Side-chain replacements in a nanobody modelled against a DsrE family protein

The target is a DsrE family protein from a Micrarchaeota archaeon: MAKMTVVIGSNEPEKAWNAFRFANLALEKKDSVTVFLMNSGVECLVDTGKFNVKTLSEKFESGGGKVLVCGTCIKSRNMDKVCDISNMETFYNLLMESDKPVYF

The starting nanobody, numbered sequentially along its chain, is: QVQLVESGGGLVQAGGSLRLSCAASGSIDYILAAGWYRQAPGKQRELVAAISSRDTTHYADSVKGRFTISRDNAKNTVYLQMNSLKPGDTAVYYCNLAAVIDFEVRFYWGQGTQVTVSS

All structures and effects on binding described here come from computation rather than experiment.

Round 1. S52R, in CDR2, is predicted to leave binding essentially unchanged. The serine only grazes target Val46, whereas arginine lies against it and Glu43 and hydrogen-bonds to the Glu43 backbone. Binder Leu47 loses contact with target Thr48, perhaps offsetting the gain. The starting design remains the running best.

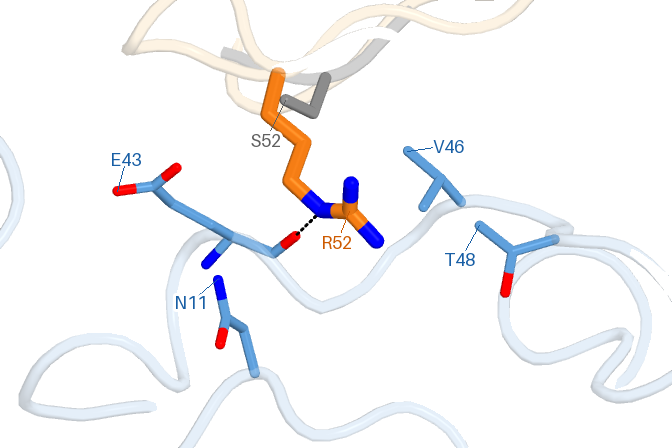
S52R near target Glu43 and Val46, with the old side chain gray, the new one orange and target residues blue. Only one of the repeated predictions is pictured each time, with dashes for its possible hydrogen bonds; the text follows the consensus of the predictions, so the two can differ.

Round 2. With E104V, in CDR3, the nanobody is more likely to bind, by the model. Glutamate touches target Lys66 and Leu68 without forming a salt bridge, while valine touches only Leu68. A nonpolar side chain probably suits this leucine, on a target strand, better than a charge does. The replacement is carried forward.

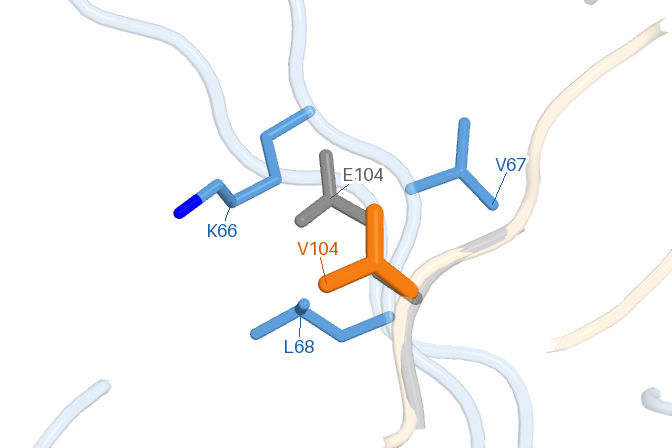
E104V beside target Lys66, Val67 and Leu68.

Round 3. S52R, now alongside Val104, again makes no appreciable difference to predicted binding. Arginine turns the serine's marginal contacts with target Glu43 and Val46 into close ones and bonds to the Glu43 backbone. These additions evidently count for little, and the running best stands.

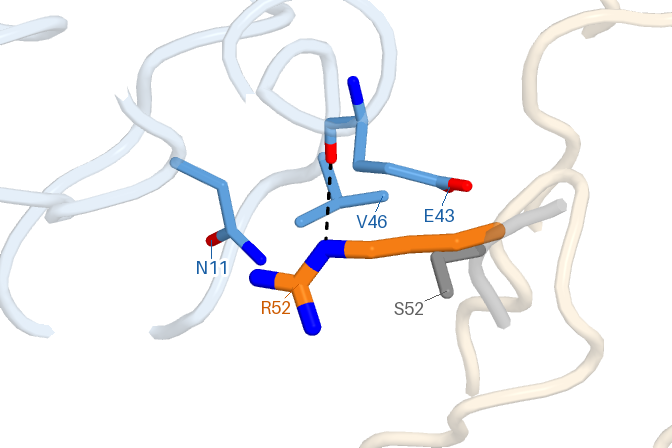
S52R with target Asn11, Glu43 and Val46.

Round 4. S52R/R54T/F107H is predicted to stabilize the complex and becomes the running best. Arg52 behaves as before. In CDR2, Thr54 trades a salt bridge to target Glu43 for hydrogen bonds. In CDR3, His107 gives up phenylalanine's contact with target Leu45 but hydrogen-bonds to Ser57 and, through its backbone, Glu61. Histidine may suit this polar helix face, although the replacements' contributions cannot be separated here.

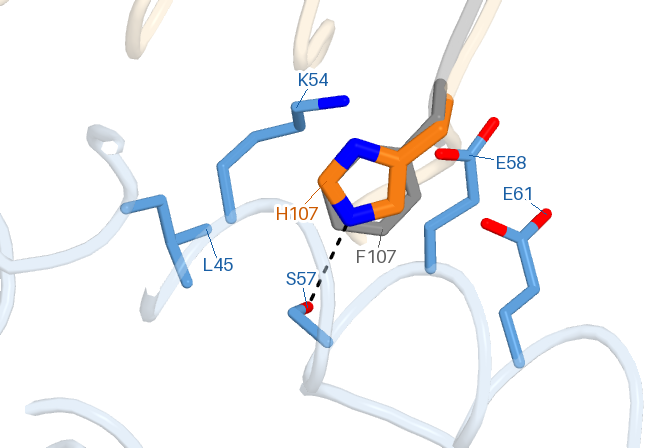
F107H among target Leu45, Lys54, Ser57, Glu58 and Glu61.

Round 5. S53D/N96T/V105R is expected to be a much weaker binder and is dropped. It cannot be placed reliably, so only the former contacts offer clues. Ser53 in CDR2 hydrogen-bonds to target Glu43, which could repel aspartate. In CDR3, Asn96 touches target Lys54, and Val105 sits among target Leu45, Val67 and Val69, where arginine would probably bury a charge.

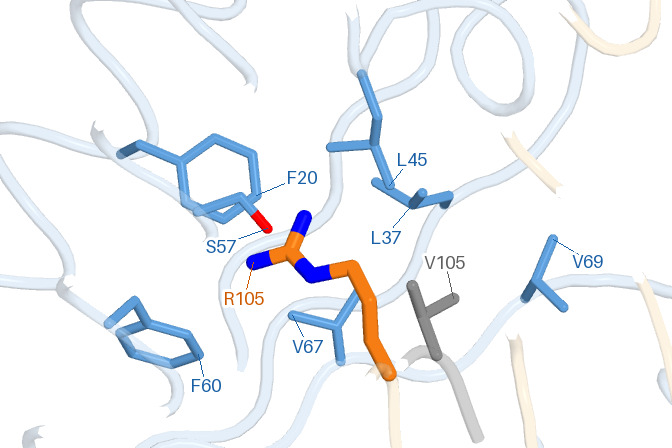
V105R, laid onto the earlier design's pose, near target Leu45, Val67 and Val69.

Round 6. L32V/N96I/F103S is predicted to impair binding severely and is discarded. In CDR1, Val32 scarcely reaches the target, whereas leucine meets Val42 and Ile74. Ile96 still touches target Lys54. In CDR3, Ser103 keeps the backbone hydrogen bond to target Val69 but loses the ring's contacts with Cys83 and Asn87. Reduced nonpolar contact at two sites is a plausible cause.

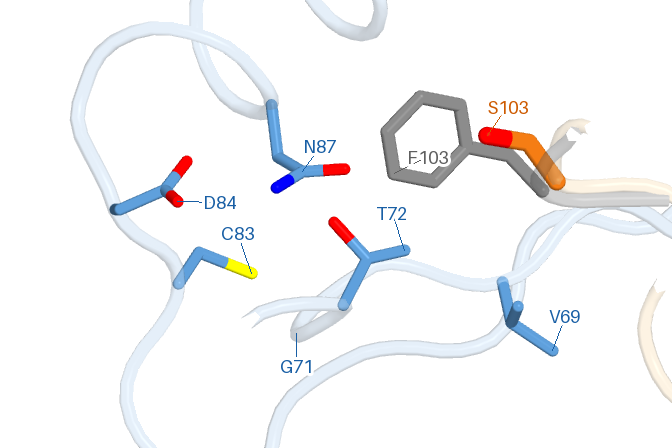
F103S near target Val69, Cys83 and Asn87.

Round 7. By the model, L32W/R106V is far less likely to bind, and it is not kept. No dependable binding arrangement emerges. Tryptophan may be too large for the space Leu32 occupies against target Val42 and Ile74. Arg106, in CDR3, only brushes target Glu61, but valine also removes a charge complementary to it.

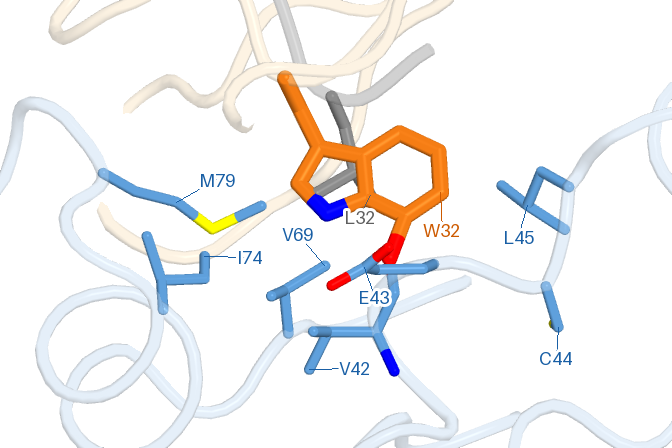
L32W near target Val42, Leu45, Val69 and Ile74.

Round 8. R52T/T54R has little effect on predicted binding, leaving the running best in place. Thr52 hydrogen-bonds to target Glu43 but lacks arginine's contact with Val46. Arg54 restores a salt bridge to Glu43, while Thr54's hydrogen bonds and those of binder Ser53 disappear. This glutamate appears to accept different sets of partners about equally.

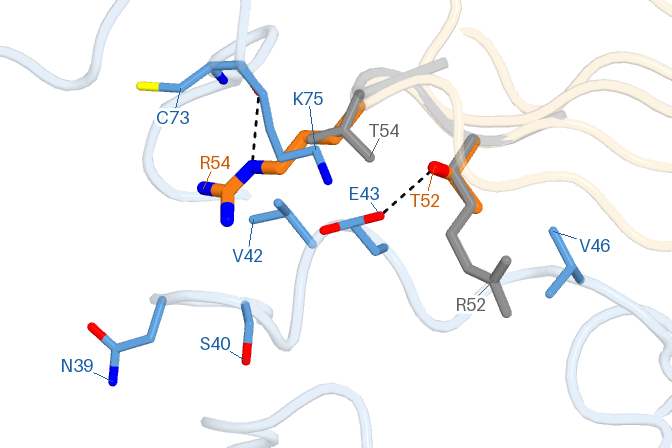
R52T/T54R around target Glu43 and Val46.

Round 9. T54Y/N96R is predicted to destabilize the complex greatly and is rejected. The variant's placement is uncertain. Tyrosine may be unable to reproduce Thr54's short-range bonds to target Glu43, and arginine would put a long, positive side chain where Asn96 meets target Lys54. Either could be responsible.

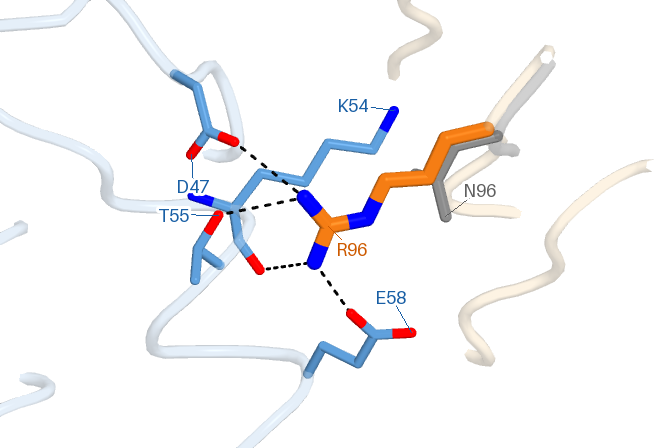
N96R near target Asp47, Lys54 and Glu58.

Round 10. A much weaker binder is expected from Y30W/R52N/V104D, which yields no trustworthy complex and is set aside. Tyr30, in CDR1, rests against target Ile74 and bonds to the backbone of Lys81 and Val82, a fit that tryptophan could disturb. Asn52 would lack arginine's reach toward target Val46, and Asp104 would return a charge to the vicinity of target Leu68.

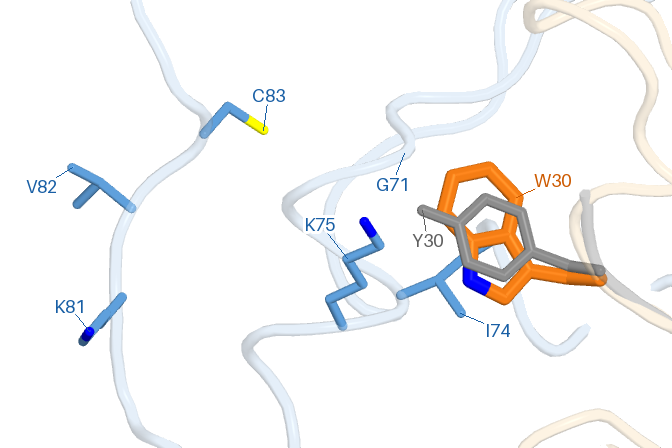
Y30W near target Ile74, Lys81 and Val82.

Round 11. Y30F/S53V is predicted to improve binding and becomes the running best. Phe30 loses tyrosine's bonds to the target backbone, and Val53 loses serine's bonds to target Glu43. Both now lie against target Ile74, suggesting that nonpolar cover there outweighs the lost hydrogen bonds. Binder Arg106 also gains a salt bridge to target Glu61.

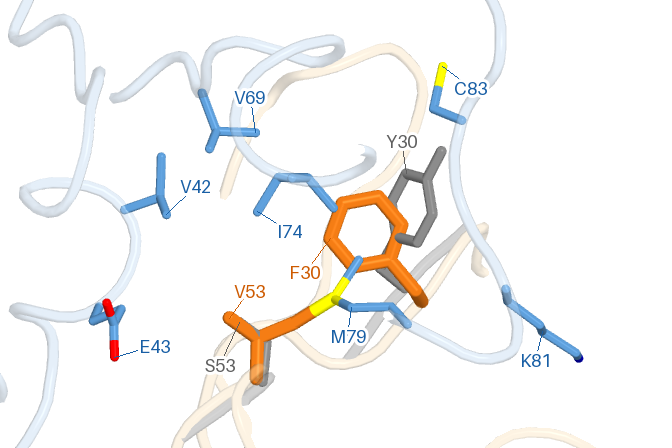
Y30F/S53V around target Glu43, Ile74 and Lys81.

Round 12. L32N makes the nanobody less likely to bind, by the model, and is not retained. Leucine, which now contacts target Val69, gives way to an amide that hydrogen-bonds to the backbone of target Val42. The new bond apparently does not repay placing a polar group in a hydrophobic patch.

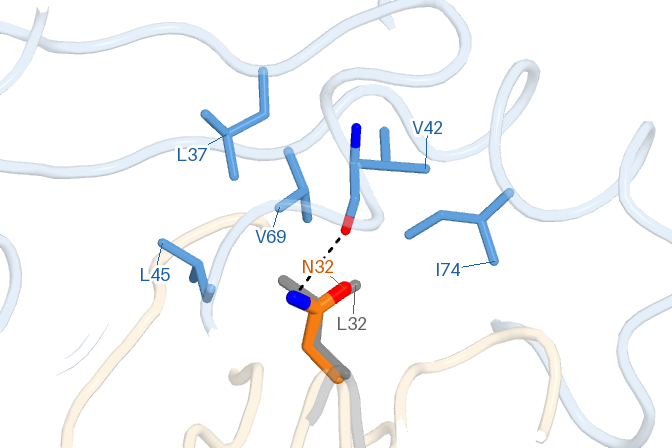
L32N near target Val42, Val69 and Ile74.

Round 13. H58Y/F103G is expected to be a weaker binder, so the running best stands. In CDR2, Tyr58 still touches target Thr48 but loses histidine's bond to its backbone. Gly103 preserves the backbone bond to target Val69 while surrendering contacts with Gly71, Cys83 and Asn87. Together with round 6, this suggests that the ring matters, though neither round isolates it.

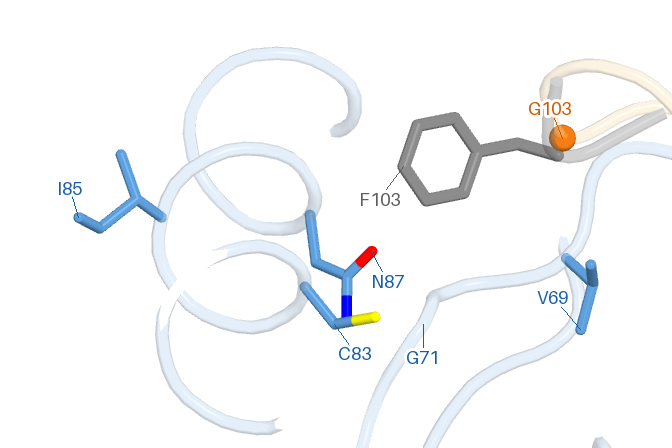
F103G near target Val69, Gly71, Cys83 and Asn87.

Round 14. R52L leaves predicted binding about the same and is not adopted. Leucine still touches target Glu43 but loses arginine's backbone bond to it and the contact with Val46, which binder His58 now reaches. Position 52 thus seems to need neither a charge nor that hydrogen bond.

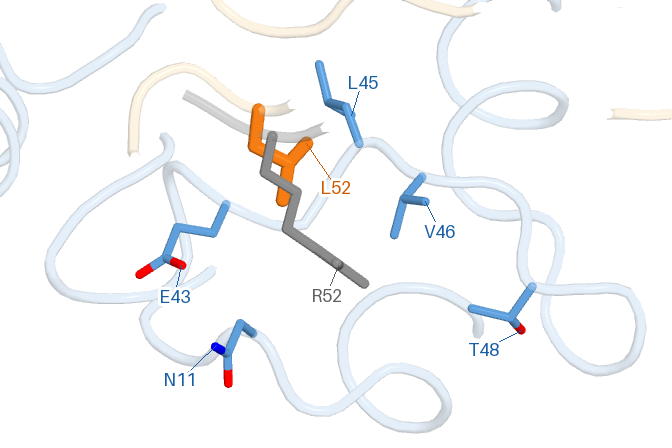
R52L beside target Glu43 and Val46.

Round 15. The complex is predicted to be strongly destabilized by R52G/V105F, which is dropped. Gly52 leaves target Glu43 and hardly reaches Val46. Phe105 keeps the backbone bond to target Val67 but contacts Leu45 in place of Val69, and binder Val53 comes off target Ile74. The larger ring may shift the nanobody, although glycine could also loosen CDR2.

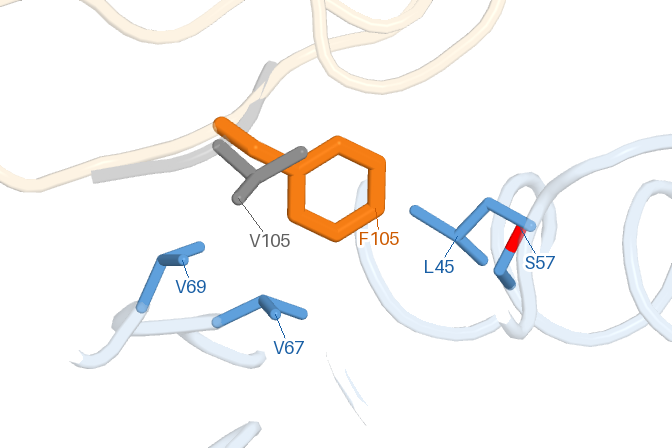
V105F among target Leu45, Val67 and Val69.

Round 16. A33Y/H107Y is far less likely to bind, by the model, and is discarded. In CDR1, alanine touches target Leu45, whereas Tyr33 extends to Val46 and Lys54. Binder Tyr37 loses its hydrogen bond to target Asp47, and binder Leu32 leaves target Val69. Tyr107 keeps the bond to target Ser57 but loses the one to Glu61. Crowding by the added bulk is a reasonable explanation.

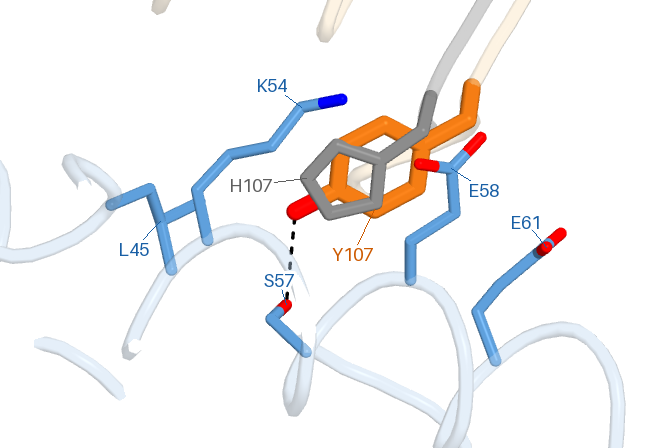
H107Y near target Lys54, Ser57, Glu58 and Glu61.

Round 17. T54R/H107F is predicted to impair binding greatly and is rejected. Arg54 loses threonine's hydrogen bond to target Glu43 and brings its charge close to target Arg77. Phe107 regains target Leu45 but cannot bond to Ser57, and binder Val53 leaves target Ile74. Arg54 is tolerated in round 8, where it forms a salt bridge, so any cost it carries probably depends on its surroundings.

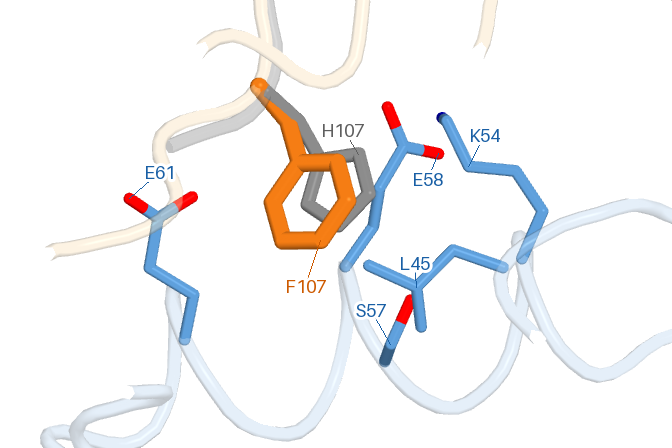
H107F near target Leu45, Lys54, Ser57 and Glu61.

The best design overall is that of round 11, Y30F/S52R/S53V/R54T/E104V/F107H. It has a confidently modelled interface and is expected to be a much stronger binder than the starting nanobody.

Its sequence is: QVQLVESGGGLVQAGGSLRLSCAASGSIDFILAAGWYRQAPGKQRELVAAIRVTDTTHYADSVKGRFTISRDNAKNTVYLQMNSLKPGDTAVYYCNLAAVIDFVVRHYWGQGTQVTVSS

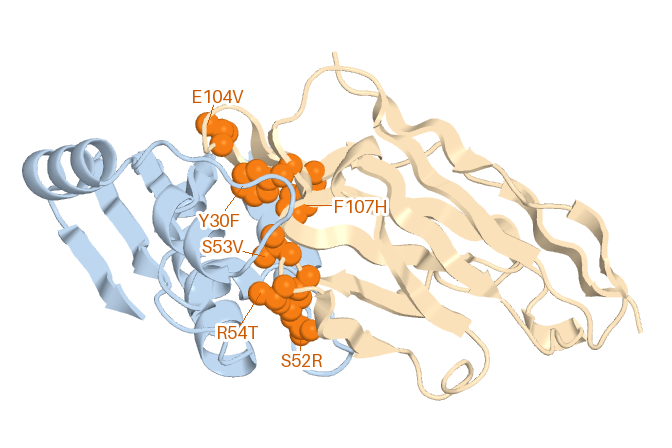
The final complex, with the target pale blue, the binder pale orange and side chains that differ from the start as orange spheres.

The predictions favor a CDR3 whose backbone pairs with target Val67 and Val69 through positions 105 and 103, flanked by nonpolar side chains of moderate size. These are phenylalanine at 103, valine at 104 against target Leu68, and valine at 105. Binder Leu32 covers target Val69, Phe30 and Val53 cover target Ile74, and the small Ala33 meets target Leu45. The evidence is most direct at 32 and 104, where replacements are tested singly.

The target's polar surface appears to prefer hydrogen-bonding partners: Thr54 for target Glu43, His58 for Thr48, His107 for Ser57, and framework Tyr37 and Trp109 for Asp47, Lys54 and Glu58. Binder Arg106 complements target Glu61, while position 52 accepts serine, arginine or leucine.

The predictions argue against a polar residue at 32. With less certainty, because these replacements come in combination, they also disfavor removing the ring at 103, adding bulk at 32, 33 or 105, placing charge in the hydrophobic patch, and bringing positive side chains close to target Lys54 or Arg77.